Mutating a minibinder against a bacterial methyltransferase domain-containing protein

Target sequence: MSENKLTTKEYWETYYKAQHTDRSHIVKVCSFYNQFWDKLVEKKNTNKSLIEIGGYPGRYLAYLASEYGVKTTCLDYNSNVSQIEDAFKTMGVEDYNIINADFTTHEPEELYDYVVSNGFIEHFENFDEILDLHCKYLKPGGKMLIMVPNKKYLRQVYGYLCDYENLKLHNLKCMKQSVFRDFANRNNLITNTLQYYGGFPFSVHQKLNLFQKIIYKGVRFIFKGGVNNYLIKHPSKYFSATLIGVFEKPKD

Starting binder, the first working design: MFEKEEEYLKKRLKELKKRAKKAKTEKELKEVQKDLEDLVISALFKGIDYFDEPEEYPEEYAKFLKEFFDNPENKKFFEEIAKELYKKLKESKK

Here is the predicted structure of the unmutated complex.
């Protein structure tokens, strides 16, 4: 049963319902991670298969299909197909698949050249078990990219003060490199990269009262611009926004 | 566990409240606002002292700050300071 999940279907539908994104926004958000997409998809336009676990609302899939020429499949429990289709339409992509299913109980009917998981495992109490399930989808010789937010350290303190309702929906225990090293080891995966990435994310998911605005302004003043540009080039487990791993399954 | 930090914050907020009530010029009000911002940011970044070990210390410090700033009596001080600054700065622009 999904009693270990920290979020609901209704939460994600509400989160994305008010958002309308255009091509330039999708490209801006997704291209920030190009160095990692390049490590995942080494040769573009091969039409190799890629599945995203928890892929709603389809932004990363649409970007990867358009810019990297992979055949994409979205696996998500959310049945709002129209928003996923809108993302693909926005990026000019007509050839894709959607699997509306609960990942925790779904059995793959095929294996994929690439598996991607972004912002997914941190919403589960049993994140190690959820991680292991990803391996069921990956071909021998295939590659997997997993990305989680880093909400530990300063961001945890900031989150407690200014973003608590969002913070409490995340399992911070998975937001460390040892979790992914152990995942790779127990599943006989090669770790191609495992690193923190990004600047300090001072944006929040709630309206702020007057006092919280003071905190926000101060944090934004410190990190916006130069400091965050430095952090992008010099990632820090204490400050950087994400933890990203790229793993490879050996060939038989 | 953060009794010294709490006492320091209470003292400084009380001093800032007095200055906000006595301030008569826009410059004086902006100085109080800046000092309030600096105090809050200093409190936030004090958590850096606990980053390396043990790892749970940042969470304990985060809980302390949340409880401190959510405490009704302390929240009243913060809101009163903010209201005085907003009101007087708005009036000074007329």
């Amino acid at each position: 049963m999904s009693e270990n999940k920290l979020t609901t279907k209704e939460y994600w539908e509400t989160y994305y319902k008010a958002q309308h994104t255009d091509r330039s926004h999708i490209v801006k958000v997704c291209s920030f991670y190009n160095q990692f997409w390049d490590k995942l998809v080494e040769k573009k336009n091969t039409n190799k298969s890629l599945i995203e676990i928890g892929g709603y609302p389809g932004r990363y899939l649409a970007y990867l299909a358009s810019e990297y020429g992979v055949k994409t499949t979205c696996l998500d429990y959310n049945s709002n197909v129209s928003q996923i289709e809108d993302a693909f339409k926005t990026m000019g992509v007509e050839d894709y698949n959607i699997i509306n299913a609960d990942f925790t109980t779904h059995e793959p009917e095929e294996l994929y050249d690439y598996v991607v998981s972004n912002g997914f495992i941190e919403h589960f109490e049993n994140f190690d078990e959820i991680l292991d399930l990803h391996c069921k989808y990956l071909k021998p010789g295939g590659k997997m990219l997993i990305m989680v937010p880093n909400k530990k350290y300063l961001r945890q303190v900031y989150g407690y003060l200014c973003d608590y309702e969002n913070l409490k929906l995340h399992n911070l225990k998975c937001m460390k490199q040892s979790v992914f090293r152990d995942f790779a080891n127990r599943n006989n995966l090669i770790t191609n990269t495992l690193q923190y990435y990004g600047g300090f994310p001072f944006s929040v998911h709630q309206k702020l009262n007057l006092f919280q605005k003071i905190i926000y302004k101060g944090v934004r003043f410190i990190f916006k611009g130069g400091v965050n540009n430095y952090l992008i080039k010099h990632p820090s487990k204490y400050f950087s926004a994400t933890l990203i791993g790229v793993f490879e399954k050996p060939k038989d | 566990m953060f009794e010294k930090e709490e006492e320091y914050l209470k003292k400084r907020l009380k001093e800032l409240k007095k200055r906000a009530k006595k301030a008569k010029t826009e410059k004086e009000l902006k100085e109080v606002q800046k000092d309030l911002e600096d105090l809050v940011i200093s409190a936030l970044f004090k958590g850096i002292d606990y980053f390396d070990e043990p790892e749970e210390y940042p969470e304990e410090y985060a809980k302390f700050l949340k409880e401190f700033f959510d405490n009704p009596e302390n929240k009243k001080f913060f809101e009163e300071i903010a209201k005085e600054l907003y009101k007087k700065l708005k009036e000074s622009k007329k």

Every structure described here, and every gain, loss or lack of change, is a computed estimate rather than a measurement.

Design 1. In the binder's second helix, Leu44 lies against target Leu154, Val157 and Tyr158, and Phe51 against target Tyr153, Leu154, Tyr238 and Phe239. Do L44K and F51M together weaken or strengthen the predicted grip? Result: They weaken it greatly, and the complex cannot be modelled reliably. A charge among nonpolar side chains and the loss of an aromatic ring could both be costly, but this pair does not separate them.

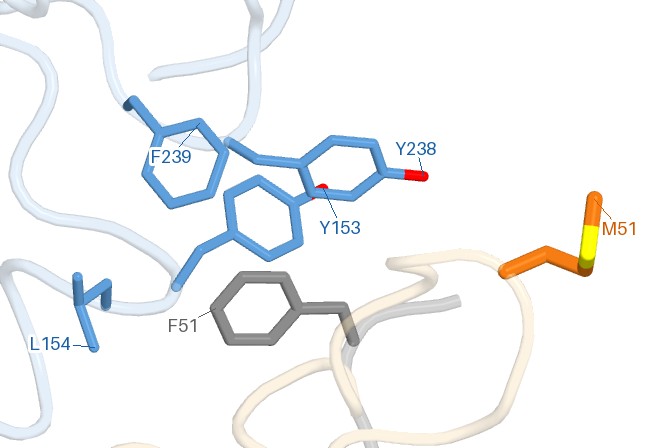
F51M, with the variant overlaid on the earlier design's pose, near Tyr153, Leu154, Tyr238 and Phe239; in close-ups the old side chain is gray, the new one orange and target residues blue. These views use one predicted model apiece and draw its polar contacts as dashes; the text follows the consensus of the predictions, so the two can differ.

Design 2. Binder Phe78, in the fourth helix, touches target Phe211. How does F78L compare with the working design in predicted affinity? Result: It matches closely and is not kept. Leu78 still meets Phe211, although binder Glu59 no longer rests against target Tyr160. A nonpolar side chain without a ring seems sufficient here.

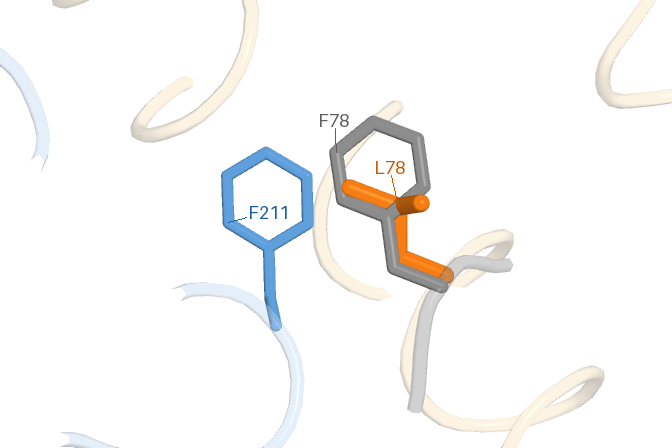
F78L beside target Phe211.

Design 3. Binder Phe51 sits in the target's cluster of Tyr153, Leu154, Tyr238 and Phe239, while Lys66, in the third helix, lies along target Tyr160 and Tyr164. Which way do F51W and K66A shift predicted affinity? Result: Downward, with no dependable model of the complex. Tryptophan may be too bulky for the cluster, or alanine too short to cover the tyrosines, or both.

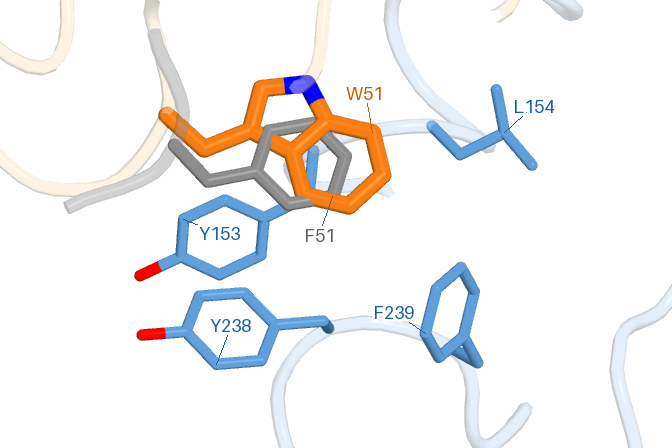
F51W among target Tyr153, Leu154, Tyr238 and Phe239.

Design 4. Binder Phe45, in the second helix, touches target Leu154, Ile222 and Phe223, sharing Leu154 with binder Phe51. Do F45M and F51L loosen or tighten the modelled grip? Result: They loosen it, and the binder's placement becomes uncertain. Both replacements are hydrophobic, which suggests that shape or aromatic character matters at one or both positions.

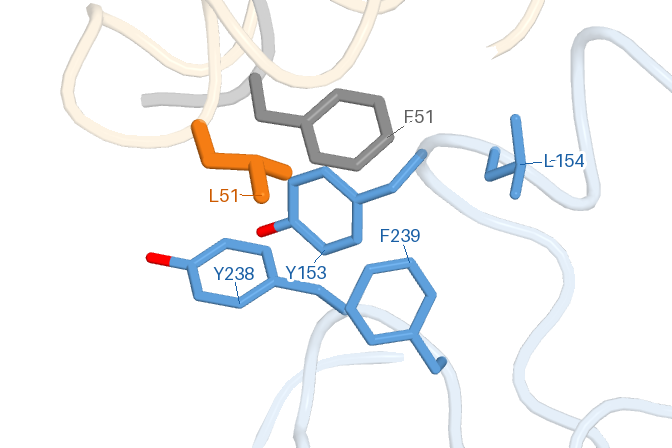
F51L among target Tyr153, Leu154, Tyr238 and Phe239.

Design 5. In the binder's third helix, Ala62 nestles against target Val157 and Tyr160, and Lys63 also touches Tyr160. How does a variant with A62Y and K63V compare in predicted affinity? Result: It falls far short of the working design and has no reliable bound structure. Tyrosine may not fit where a methyl group did, and valine is shorter than lysine and less suited to a helix. Neither mutation can be blamed individually.

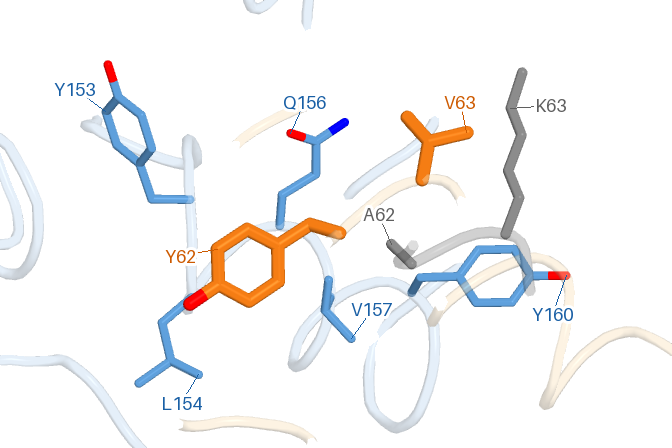
A62Y and K63V near target Tyr153, Leu154, Gln156, Val157 and Tyr160.

Design 6. Binder Glu37, in the second helix, rests on target Ile214, and Phe69, in the third, on target Phe211. In which direction do E37V and F69T move expected affinity? Result: Downward, and the new contacts cannot be trusted. Small, polar threonine may cover Phe211 poorly, though shortening residue 37 could also contribute.

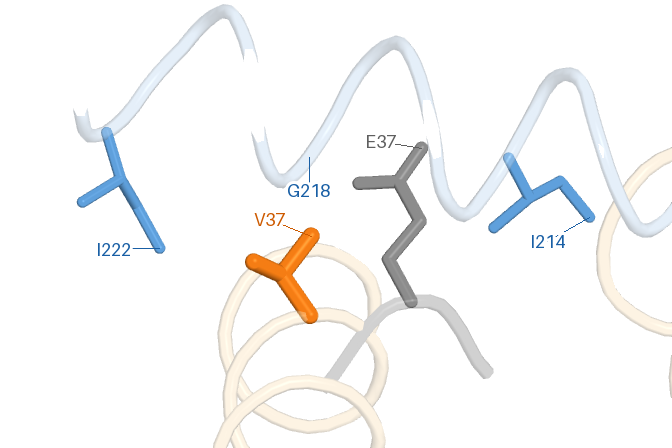
E37V near target Ile214, Gly218 and Ile222.

Design 7. Asp52, in a binder loop, forms a hydrogen bond with target Tyr238. Does D52E weaken or strengthen the predicted grip? Result: Neither, so the working design stands. Glu52 keeps the hydrogen bond, suggesting that either acid can reach. Elsewhere, binder Glu59 loses its hydrogen bond and other contact with target Tyr160, and binder Lys66 leaves target Tyr164, at no evident cost.

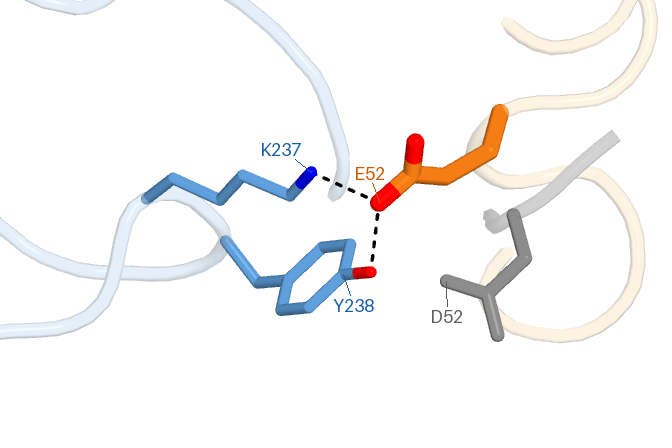
D52E beside target Lys237 and Tyr238.

Design 8. Binder Phe45 and Phe51 both touch target Leu154, the first also reaching Ile222 and Phe223, the second Tyr153, Tyr238 and Phe239. With F45L and F51M, how does computed affinity compare with the working design's? Result: It is far lower, and no trustworthy complex emerges. As in design 4, nonpolar chains seem unable to stand in for both rings, though each mutation's share is unknown.

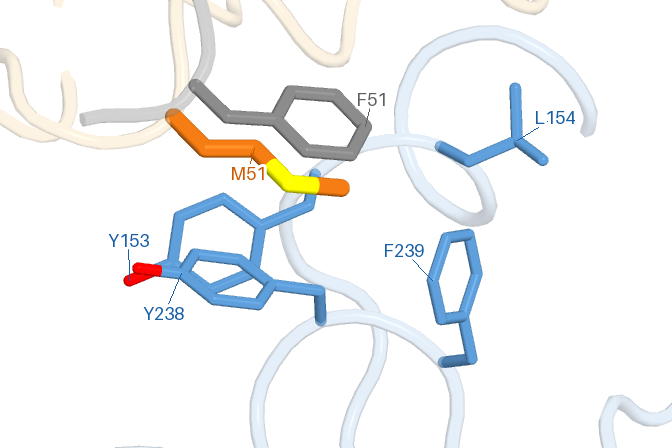
F51M among target Tyr153, Leu154, Tyr238 and Phe239.

Design 9. The ring of binder Phe51 contacts target Tyr153, Leu154, Tyr238 and Phe239. Which way does F51A alone shift predicted affinity? Result: Sharply downward, leaving the binding arrangement unresolved. This single mutation isolates position 51. A methyl group probably leaves the largely aromatic cluster unfilled.

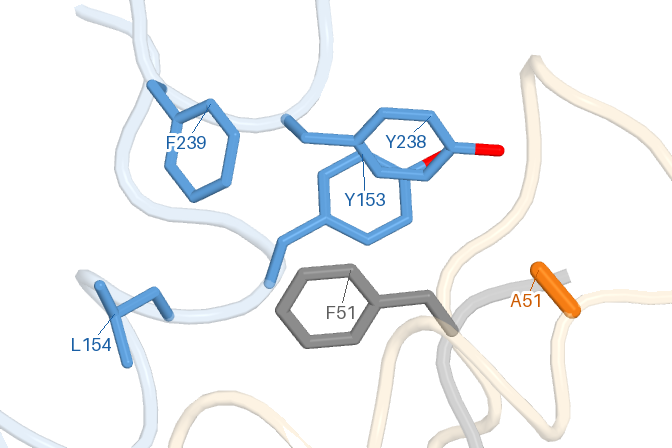
F51A among target Tyr153, Leu154, Tyr238 and Phe239.

Design 10. Binder Glu59, in the third helix, lies against target Tyr160 and hydrogen bonds to it. Does E59D loosen or tighten the modelled grip? Result: It loosens it, and the complex is no longer predicted with confidence. Shorter reach may matter, but design 7 loses the same contacts without penalty. Aspartate's poorer fit to a helix is another possible cause.

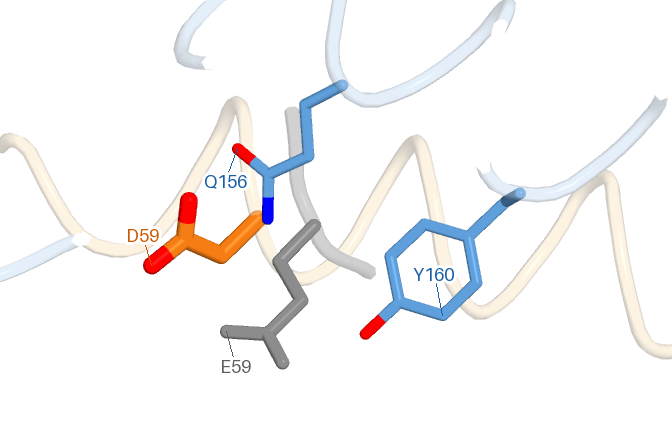
E59D near target Gln156 and Tyr160.

Design 11. Binder Leu36, in the second helix, makes no consistent contact with the target. How does L36N compare with the working design in predicted affinity? Result: It does far better and becomes the working design. Asn36 has no lasting target contact either, so the contacts do not explain the gain. An indirect effect on how the binder's helices settle is possible.

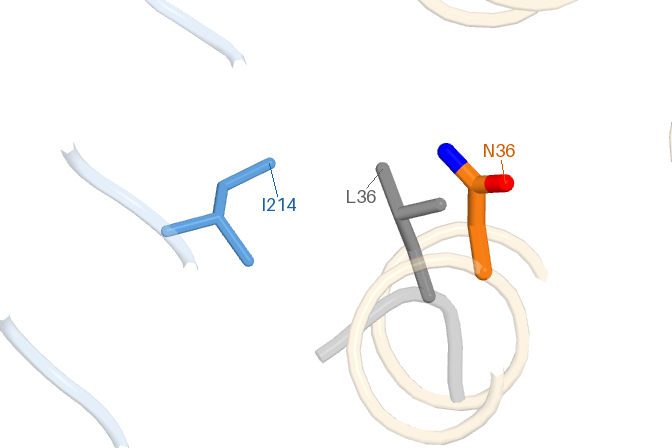
L36N, shown with target Ile214.

Design 12. Binder Phe45 contacts target Leu154, Ile222 and Phe223. On the working design, now carrying L36N, which way does F45V move expected affinity? Result: Steeply downward. Val45 only grazes Ile222, and binder Val40 loses its contact with target Phe211. Valine appears too short to span the hydrophobic surface that phenylalanine covers.

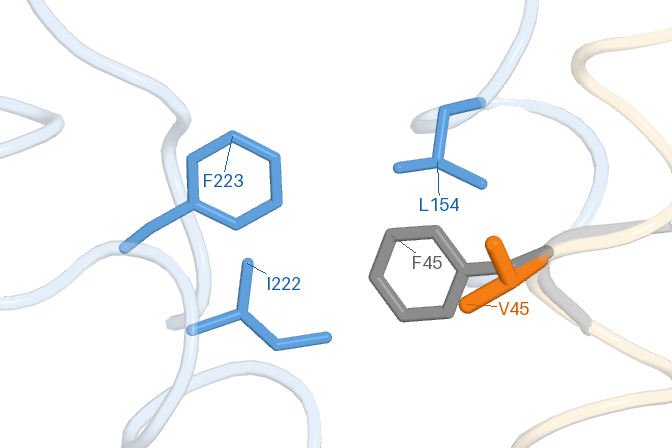
F45V near target Leu154, Ile222 and Phe223.

Design 13. Binder Phe51 still lies among target Tyr153, Leu154, Tyr238 and Phe239. Does F51M, as the only change to the working design, weaken or strengthen the predicted grip? Result: It weakens it greatly, with no reliable placement of the binder. Flexible methionine apparently cannot replace a flat ring here. This mutation could account for much of the loss in designs 1 and 8, although those lack L36N.

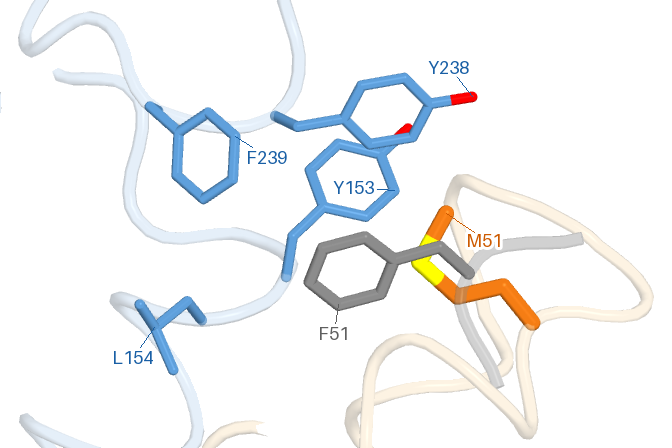
F51M among target Tyr153, Leu154, Tyr238 and Phe239.

Design 14. Binder Val40, in the second helix, touches target Phe211 and Ile215, and Pro58, in the third, touches target Tyr153. How does a variant with V40A and P58V compare in predicted affinity? Result: It far outperforms the working design and replaces it. Ala40 retains only Phe211, and Val58 keeps Tyr153. Binder Leu44 gains target Leu161 and binder Glu79 gains target Leu210, while binder Ile41 loses target Ile215. A smaller residue 40 may let the helices reseat, and replacing proline may steady the third helix, but the credit cannot be divided.

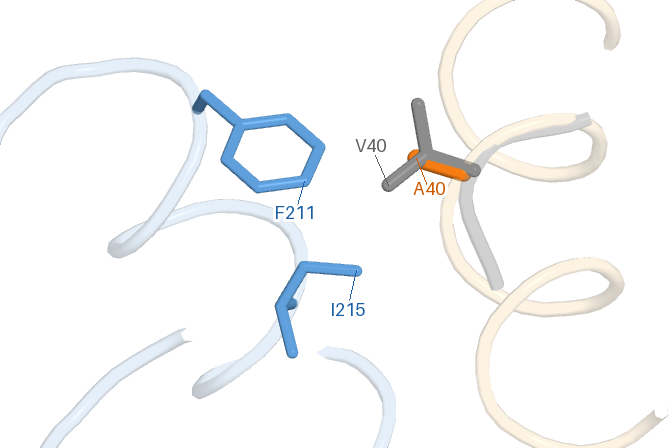
V40A near target Phe211 and Ile215.

Design 15. Binder Phe69, in the third helix, meets target Phe211. Added to L36N, V40A and P58V, which way does F69W shift predicted affinity? Result: Neither way to any clear extent, and it is not kept. Trp69 still touches Phe211. There seems to be room for a larger ring, but no benefit from it.

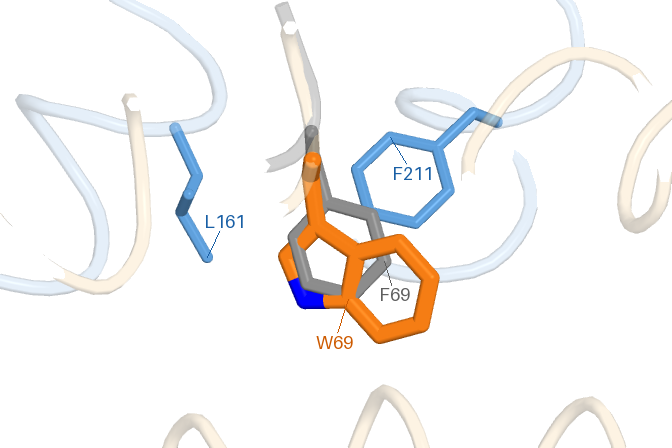
F69W near target Leu161 and Phe211.

Design 16. Asn71, in a binder loop, has no regular target contact, while Lys83, in the fourth helix, rests on target Leu210. Do N71D and K83N loosen or tighten the modelled grip? Result: It is essentially unchanged, and the working design stays. Neither new residue holds a contact with the target, and binder Glu79 also loses Leu210. These contacts with Leu210 therefore probably contribute little.

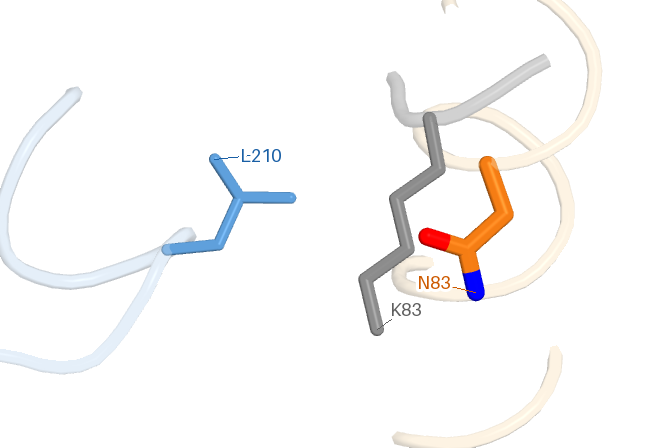
K83N beside target Leu210.

The best design overall is design 14, which carries L36N, V40A and P58V. Its complex is modelled with confidence, and it is predicted to bind far better than the starting binder.

Final sequence: MFEKEEEYLKKRLKELKKRAKKAKTEKELKEVQKDNEDLAISALFKGIDYFDEPEEYVEEYAKFLKEFFDNPENKKFFEEIAKELYKKLKESKK

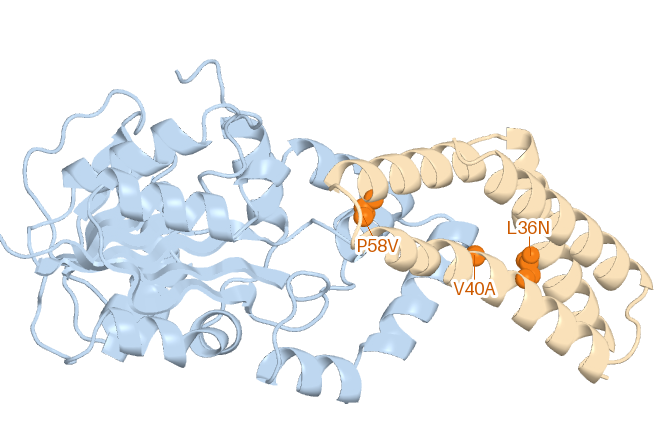
The whole final complex, with the target pale blue, the binder pale orange and the side chains that differ from the start as orange spheres.

For this target, the predictions favor a hydrophobic core anchored by two binder phenylalanines: Phe51 against target Tyr153, Leu154, Tyr238 and Phe239, and Phe45 against target Leu154, Ile222 and Phe223. Alanine or methionine at 51 and valine at 45 are each very costly alone. They also favor keeping binder Leu44 nonpolar against target Leu154, Val157, Tyr158 and Leu161, and Ala62 small against target Val157 and Tyr160, though that evidence comes only from paired mutations.

Around target Phe211, the predictions allow more freedom: phenylalanine or tryptophan at binder position 69, and phenylalanine or leucine at 78. Among the binder's polar residues, either acid serves at 52 to bond with target Tyr238, while glutamate is preferred to aspartate at 59, beside target Tyr160. Binder Glu55 forms modelled salt bridges with target Lys152 and Lys176, but its importance is untested.

Finally, the predictions favor binder Asn36, despite its lack of steady target contact, and Ala40 together with Val58. They argue against trading away either anchoring ring and, less certainly, against a charge at 44, bulk at 62 or a small polar residue at 69.